# A minibinder against a bacterial acyl-CoA thioesterase

Our target was a bacterial acyl-CoA thioesterase, an enzyme that hydrolyzes acyl-CoA thioesters. Its site combined an exposed strand edge with neighboring helices and loops.

Here is the target sequence: MATIRRSPAPTTRASTPRSSRFRSAGKELPSGGGVMGGPDERAERPVLESLFRFSHGHRVRYDEVDAQGIVGNASWLNLLQLGRIEYLRYLGLMLEGGTGTPVQAVVRRVVVDYLAPARFDDPLSIRLRTAHLGHRSARLEYLVDNVDTGLRPVRAETVIVCVEMATMRSLPWPEFWRQRVLELEGENVRVGQG

And here is the starting minibinder, 94 residues long: MVERSLTIDGRDIDATATNPDSPNTVRALMRINDGGLIYEVDIRQTTGPDGSRLVLDFSGPNEEESILAITRVTPEYLLKLVRLLDELARELNS

Modelled complex:
Amino acid sequence: MATIRRSPAPTTRASTPRSSRFRSAGKELPSGGGVMGGPDERAERPVLESLFRFSHGHRVRYDEVDAQGIVGNASWLNLLQLGRIEYLRYLGLMLEGGTGTPVQAVVRRVVVDYLAPARFDDPLSIRLRTAHLGHRSARLEYLVDNVDTGLRPVRAETVIVCVEMATMRSLPWPEFWRQRVLELEGENVRVGQG
Amino acid sequence: MVERSLTIDGRDIDATATNPDSPNTVRALMRINDGGLIYEVDIRQTTGPDGSRLVLDFSGPNEEESILAITRVTPEYLLKLVRLLDELARELNS
């Protein structure tokens, strides 16, 4: 963490190629039996993980764990939201005052699978992608892996809706939003009506 | 079935927790009155040998009020609702 030598332009990562992060997200599970019955445990993890082109590192903090030192279900929701913020920042979609109509992505539905515990100071990789980009909505998918153990504490998805804040109505995603998502996700996103 | 009425951050909540499909599933339907705006948060938690699943859905009486409700349930407020679910689940299953 070189605080001083912010040498060139320390940016919000809007268009900077960060694709090398995909390689750090490729950590494999410990050797393996399918000790769990889910699809992710059937040796499909490398293919599933290859769909994700963005990841964010997070080290579990003491205020994110319960009295037993384990990350609680509510804390996971907050961690997923933080990952979503970083994803949008990476895409350059953190709203600026330069648009004609301000829009916000609001969460309509959340699905979280809690698959393994995570503890204080565990290093996590939070992978996020847009799996489906609809007309007024999008479905985001999340994989949260413990970098040290190779276990997957959380898998999740959210449905977000594009909202015009002045009217509190849904509206189509602005074209620049769609373009930035398509630029990152490429063939890995389904585009549809929705 | 467990019912509870309470106020969190100035919003009145009528919550009903049940086991709708099996003993392993807790569903809490939370009807929230937020200064006259009425909306519902439907939270389900299913626990199994391989882990648990949480599903949250938001709704209001119409599209406009549903969207408004979604913006009122910030991530911070949602954490409080999930904690309420945990309390109701313990009571329901005790």
């Amino acid at each position: 963490m070189a605080t001083i030598r912010r040498s060139p332009a320390p940016t919000t990562r809007a268009s900077t190629p960060r694709s090398s992060r995909f390689r750090s997200a490729g950590k494999e599970l410990p050797s393996g039996g399918g000790v769990m019955g889910g699809p992710d445990e059937r040796a499909e993890r490398p293919v599933l993980e290859s769909l994700f082109r963005f990841s964010h590192g997070h080290r579990v903090r003491y205020d994110e764990v319960d009295a037993q030192g384990i990350v609680g279900n509510a804390s996971w929701l907050n961690l997923l939201q933080l990952g979503r913020i970083e994803y949008l920042r990476y895409l350059g979609l953190m709203l600026e005052g330069g648009t004609g109509t301000p829009v916000q992505a609001v969460v309509r539905r959340v699905v979280v699978d809690y698959l393994a515990p995570a503890r204080f100071d565990d290093p996590l990789s939070i992978r996020l992608r847009t799996a489906h980009l609809g007309h007024r909505s999008a479905r985001l998918e999340y994989l949260v892996d413990n970098v040290d153990t190779g276990l997957r504490p959380v898998r999740a998805e959210t449905v977000i809706v594009c909202v015009e804040m002045a009217t509190m109505r849904s509206l189509p995603w602005p074209e620049f939003w769609r373009q930035r998502v398509l630029e990152l996700e490429g063939e890995n996103v389904r585009v549809g009506q929705g | 079935m467990v019912e509870r009425s309470l106020t969190i951050d100035g919003r009145d909540i009528d919550a009903t927790a049940t086991n709708p499909d099996s003993p392993n599933t807790v569903r809490a339907l939370m009807r929230i009155n937020d200064g006259g705006l009425i909306y519902e948060v439907d939270i389900r938690q299913t626990t199994g040998p391989d882990g648990s699943r949480l599903v949250l859905d938001f709704s209001g009486p119409n599209e406009e009020e549903s969207i408004l409700a979604i913006t009122r349930v910030t991530p911070e407020y949602l954490l409080k609702l999930v904690r309420l679910l945990d309390e109701l689940a313990r009571e329901l299953n005790s």

All the structures, and every verdict on whether binding rose, fell or held, came from computation rather than measurement.

At the start, the binder's fifth strand paired with the backbone of target Val110, Val112 and Tyr114. Its first helix lay against target Val163 and Met168, and its second against target Ala74, Leu77 and Gln81. I'll compare each mutant with the incumbent, the best design up to that point.

## 1. S52N and D57W

Following S52N and D57W, the binder was predicted to bind more weakly. On the pairing strand, Asn52 kept the backbone hydrogen bond to target Tyr114, while Trp57 traded a salt bridge with target Arg109 for packing. Losing that charge pair may have hurt, and the starting design remained the incumbent.

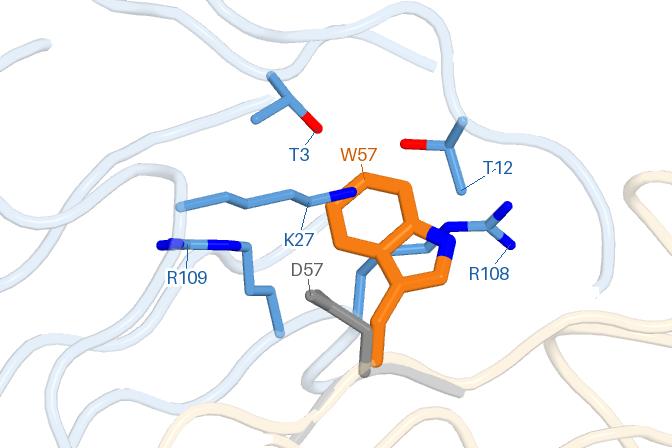
D57W near target Arg108 and Arg109, with the old binder laid onto the new pose, the old side chain gray, the new orange and target residues blue. In every panel, a dashed line is a polar contact in that particular model; only those that persist from model to model count as bonds in the text.

## 2. L56P and P75V

Here's my read on L56P with P75V: probably a large loss in predicted affinity. Pro56 lost the backbone hydrogen bond to target Val110 and the contact with target Leu77, while Val75 still met target Gln81. Proline has no amide hydrogen to donate, so I suspect it disrupted strand pairing.

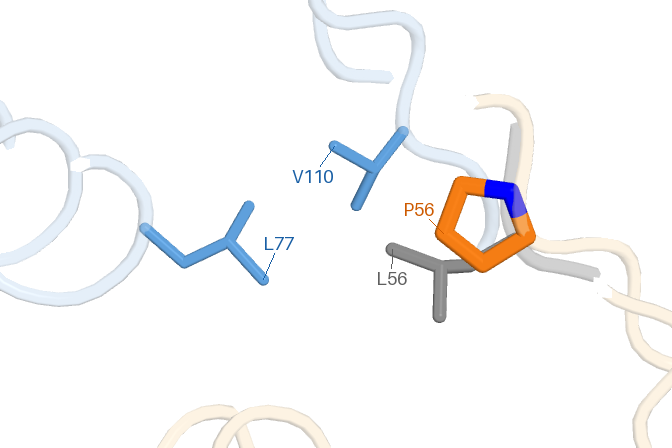
L56P beside target Leu77 and Val110.

## 3. D50Y and L56I

Once the binder underwent D50Y and L56I, its complex was expected to form more readily, and it became the incumbent. Tyr50, in a loop, only grazed the target, as the aspartate had. Ile56 held target Val110 but left target Leu77. Branched isoleucine suits strands, though the contacts didn't explain the gain.

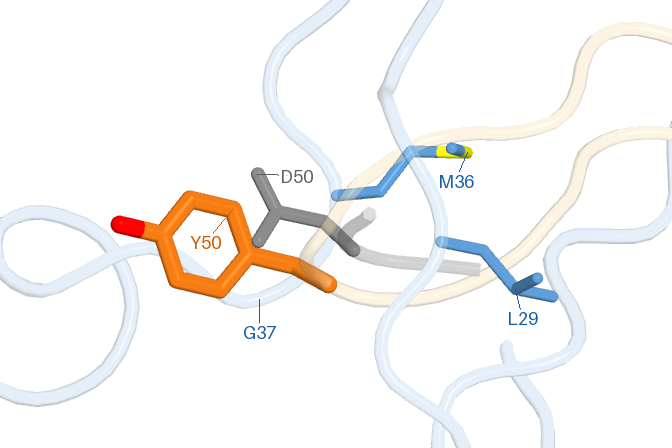
D50Y near target Leu29, Met36 and Gly37.

## 4. I56Y, P75I and L79R

With I56Y, P75I and L79R, the modelled association seemed to improve, and all three were carried forward. Tyr56 added packing against target Arg108 and Arg109. On the second helix, Ile75 settled against target Leu77, Gln81 and Val107, where proline had only brushed Gln81, and Arg79 added target Asn78. Broader packing plausibly helped, but I can't credit any one replacement.

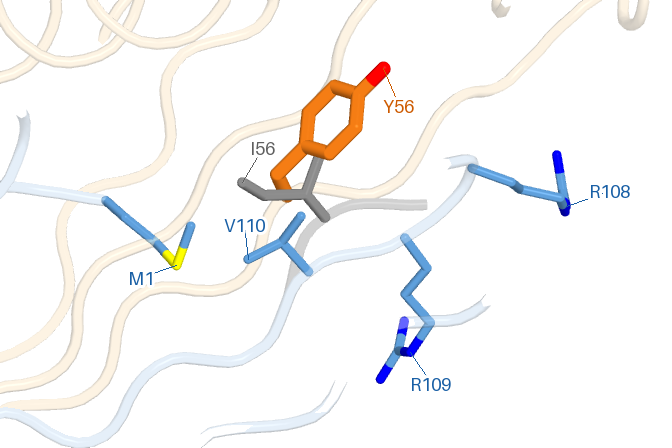
I56Y beside target Arg108, Arg109 and Val110.

## 5. P49H and D57Y

The P49H and D57Y variant showed much poorer computed binding. Binder loop position 49 had no lasting contact before or after. Tyr57 still lay against target Arg109 but couldn't form the salt bridge. As with tryptophan, an aromatic ring seemed a poor substitute for the negative charge.

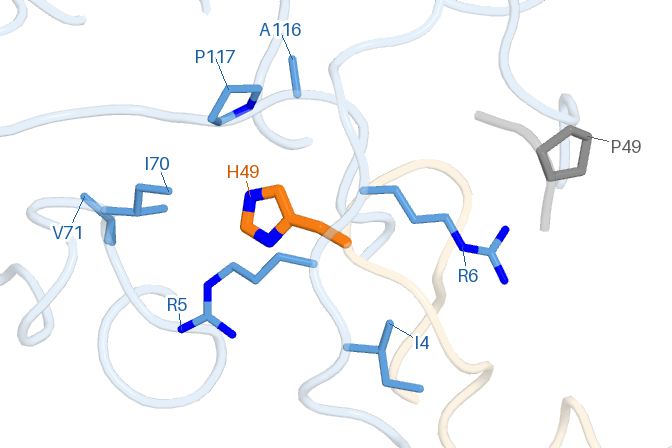
P49H near target Ala116 and Pro117, with the old binder laid onto the new pose.

## 6. Q45V and S52I

The Q45V and S52I mutant was expected to bind far less avidly than the incumbent. Val45 gave up a glancing contact with target Asn73. Ile52 kept the backbone bond to target Tyr114 and added packing there and on target Ser19. However, the pose moved and the first helix lost target Val161 and Ser170, perhaps outweighing those additions.

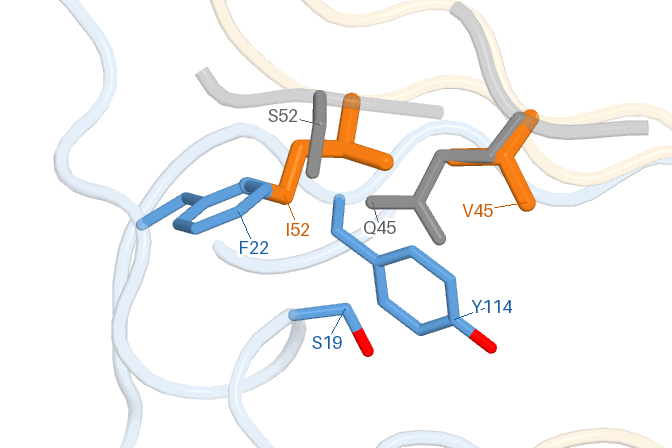
S52I and Q45V with target Ser19, Phe22 and Tyr114, the old binder laid onto the new pose.

## 7. R27E and I43V

Following R27E and I43V, predicted binding was far weaker. Neither position, on the third and fourth strands, steadily touched the target, yet binder Phe58 lost its backbone bond to target Arg108. The effect may have been indirect, through the binder's own fold.

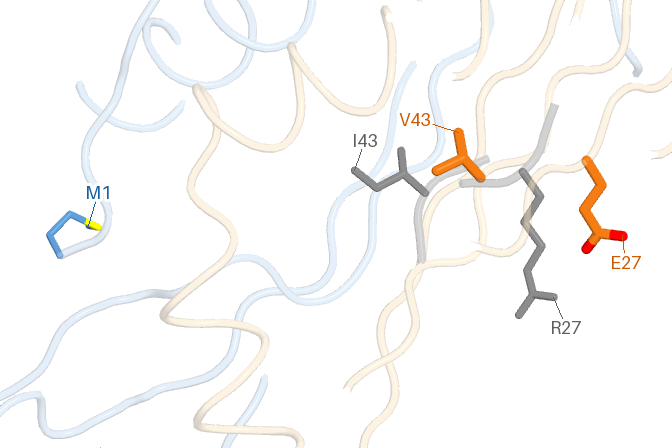
R27E and I43V, shown with target Met1.

## 8. L54K and Y56F

My read on L54K with Y56F was a probable loss in computed affinity. Lys54 preserved leucine's contacts with target Val112 and Tyr114. Phe56, lacking the hydroxyl, exchanged target Arg108 and Arg109 for Leu77. Both binder helices also rearranged their contacts, so the cause stayed unclear.

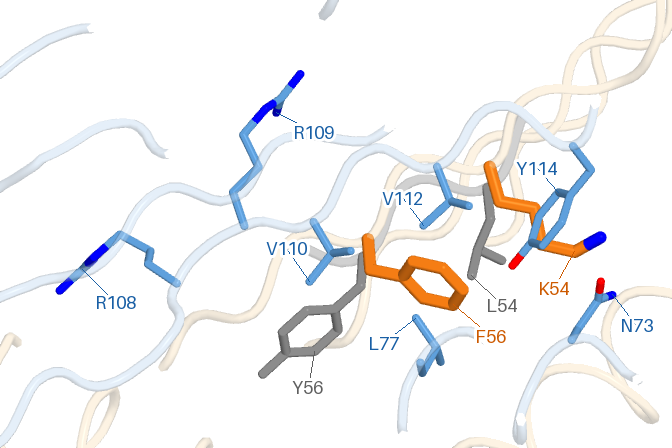
L54K and Y56F with target Leu77, Val110, Val112 and Tyr114.

## 9. I43L, R44D and G51F

After I43L, R44D and G51F, the complex was predicted to form much less readily. Binder positions 43 and 44 made no stable target contacts. Phe51 reached target Asn73, whereas glycine had skimmed target Tyr114. A bulky ring at the start of the pairing strand may have strained it, though the other replacements could also have mattered.

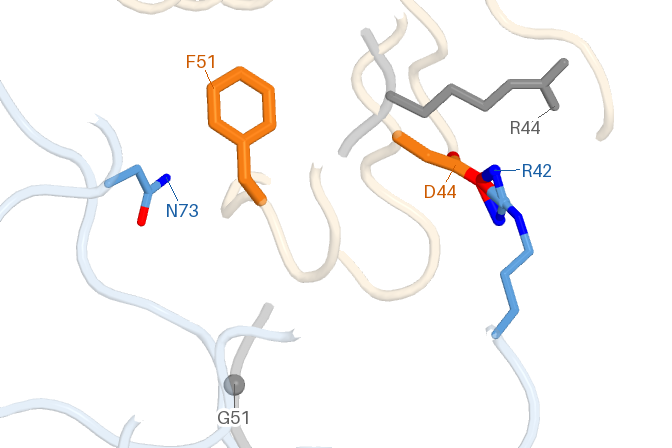
G51F and R44D with target Arg42 and Asn73, the old binder laid onto the new pose.

## 10. R79L and L85Y

With R79L and L85Y, both on the second helix, the modelled association seemed to deteriorate. Arg79 had spanned target Ala74, Leu77 and Asn78, but the shorter leucine reached only Ala74. Tyr85 added just a faint touch on target Asn73, apparently too little to compensate.

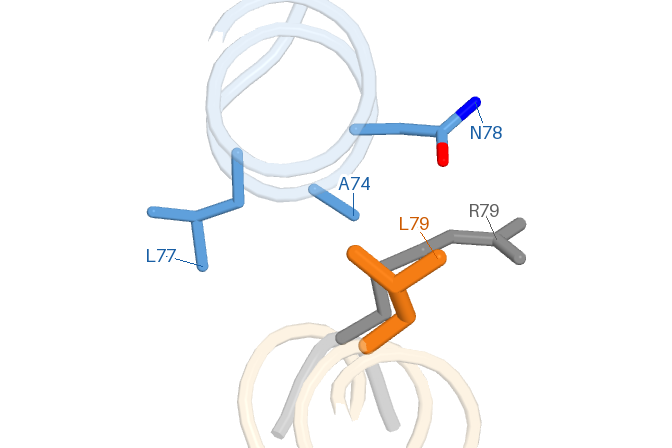
R79L beside target Ala74, Leu77 and Asn78, with the old binder laid onto the new pose.

## 11. Y56I and F58I

The Y56I and F58I variant showed better predicted binding and became the incumbent. The isoleucines made fewer contacts than the aromatics but kept the backbone pairing with target Val110 and Arg108. Meanwhile, binder Glu63 gained a salt bridge to target Arg108, and binder Thr71 moved from target Val106 to Val163. Smaller, strand-favoring side chains may have let the first helix sit better.

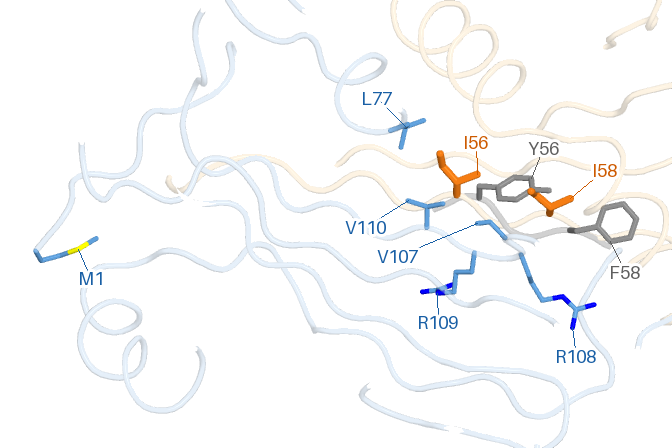
Y56I and F58I along target Val107, Arg108, Arg109 and Val110.

## 12. L54V and P61E

The L54V and P61E mutant was expected to bind about as well as the incumbent, which stayed. Val54 retained the backbone bond to target Val112 and the packing against target Tyr114, so a smaller hydrophobe apparently sufficed. Binder loop position 61 had no regular partner either way.

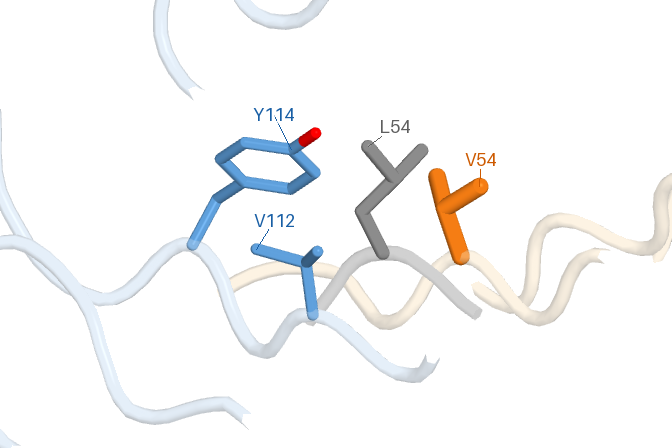
L54V beside target Val112 and Tyr114.

## 13. D42L and N93G

Following D42L and N93G, the binder was predicted to bind about as strongly as before, and neither was kept. These positions, on the fourth strand and at the second helix's end, made no persistent target contact in either form.

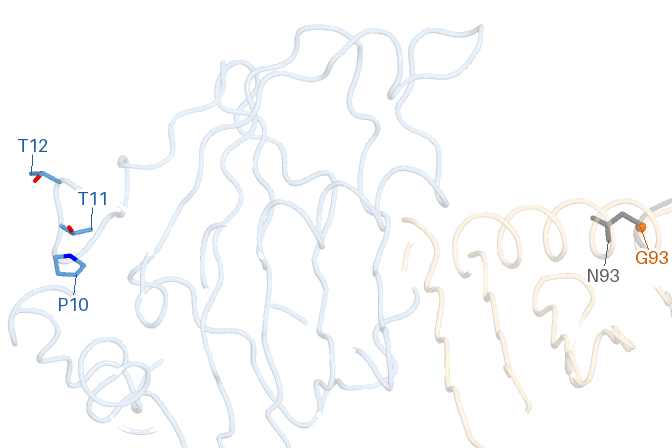
N93G with target Pro10, Thr11 and Thr12.

## 14. P61E and I75R

My read on P61E with I75R was probably a large drop in predicted affinity. Arg75 abandoned isoleucine's packing against target Leu77, Asn78 and Gln81 for a hydrogen bond to target Gln104. Binder Ile58 and Glu63 also lost their bonds to target Arg108. Glu61 remained unengaged and had been tolerated alongside L54V, so I suspect the charged arginine fitted that patch poorly.

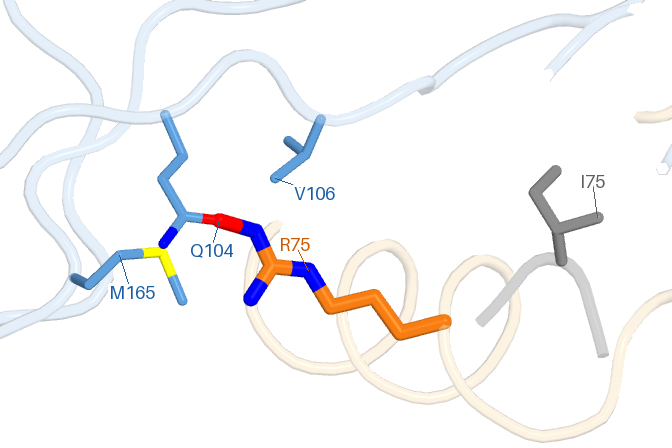
I75R near target Gln104, Val106 and Met165, with the old binder laid onto the new pose.

## 15. R53K and G60F

Once the binder underwent R53K and G60F, its complex was expected to form less readily. Lys53 touched target Asp113 without arginine's salt bridge, and Phe60 found no steady partner. Binder Glu63 lost its bridge to target Arg108, perhaps because replacing glycine constrained the preceding loop, but neither replacement was tested alone.

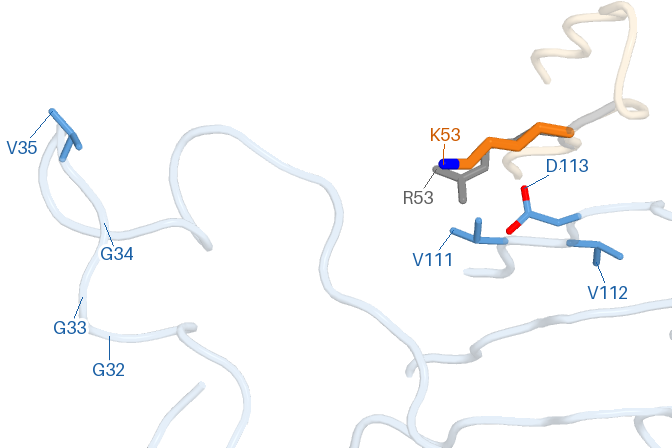
R53K near target Gly34, Val111 and Asp113.

## 16. T47L and R53S

With T47L and R53S, the modelled association seemed to hold, and the incumbent stayed. Binder position 47 remained outside the interface. Ser53 gave up the salt bridge to target Asp113 and the packing on target Gly34 and Val111. That suggested the bridge was dispensable, and a weak explanation for the previous mutant's decline.

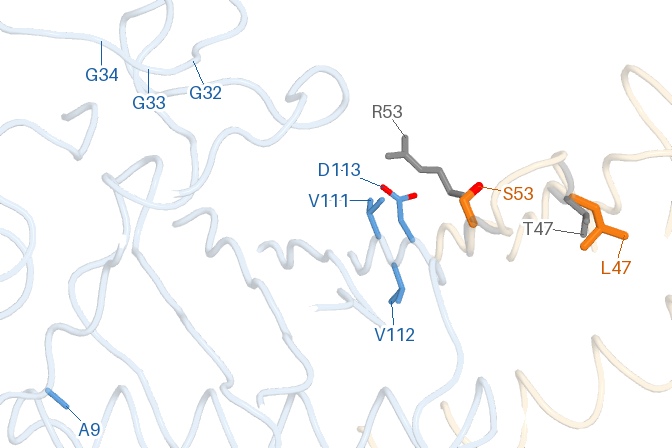
R53S and T47L with target Gly34, Val111 and Asp113.

## 17. V26M and L29K

The V26M and L29K variant showed essentially unchanged computed binding and wasn't adopted. Both positions lay on the third strand, without consistent target contacts before or after.

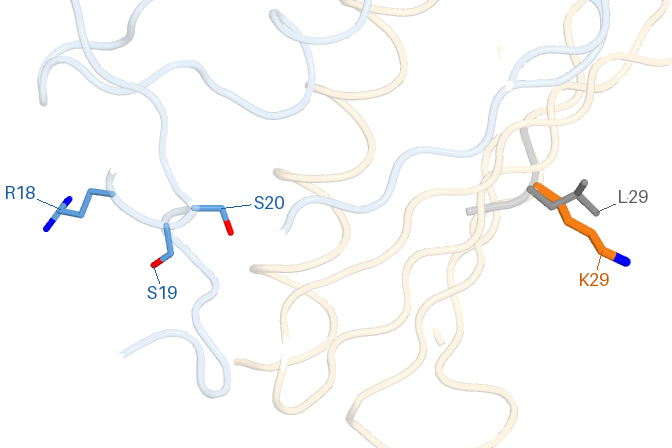
L29K with target Arg18, Ser19 and Ser20.

## What this target wants

The best design was mutant 11, predicted to bind far better than the start, with a confidently modelled interface. It carried D50Y, L56I, F58I, P75I and L79R.

Here is its sequence: MVERSLTIDGRDIDATATNPDSPNTVRALMRINDGGLIYEVDIRQTTGPYGSRLVIDISGPNEEESILAITRVTIEYLRKLVRLLDELARELNS

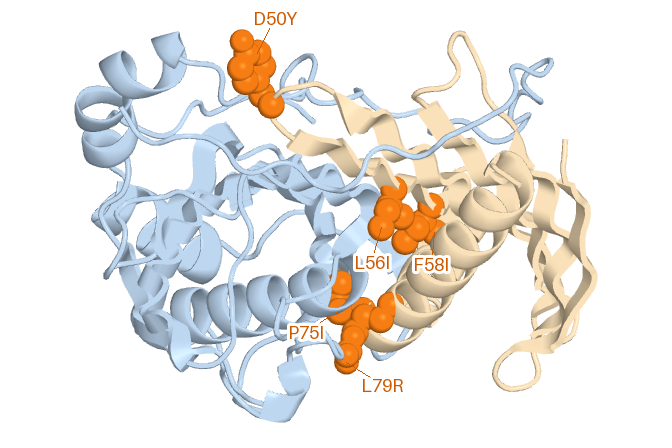
The final complex, with the target pale blue, the binder pale orange and side chains that differ from the start as orange spheres.

So what should you take away? The predictions favored an intact strand, with binder positions 52, 54, 56 and 58 paired to target Tyr114, Val112, Val110 and Arg108. They favored isoleucines together at 56 and 58, accepted leucine or valine at 54, and preferred acidic Asp57 facing target Arg109.

On the helices, the favored design set hydrophobic Ile75 and long Arg79 against the target helix bearing Leu77. Binder Ile67, Leu68, Ile70 and Thr71 covered the patch around target Val163 and Met168, and Glu63 met target Arg108, although these first-helix positions were never varied.

The predictions disfavored mutants with proline at binder position 56, aromatics at 57, arginine at 75, or phenylalanine replacing Gly51 or Gly60, and even some changes away from the interface. Because replacements always came in groups, treat each of these preferences as an inference.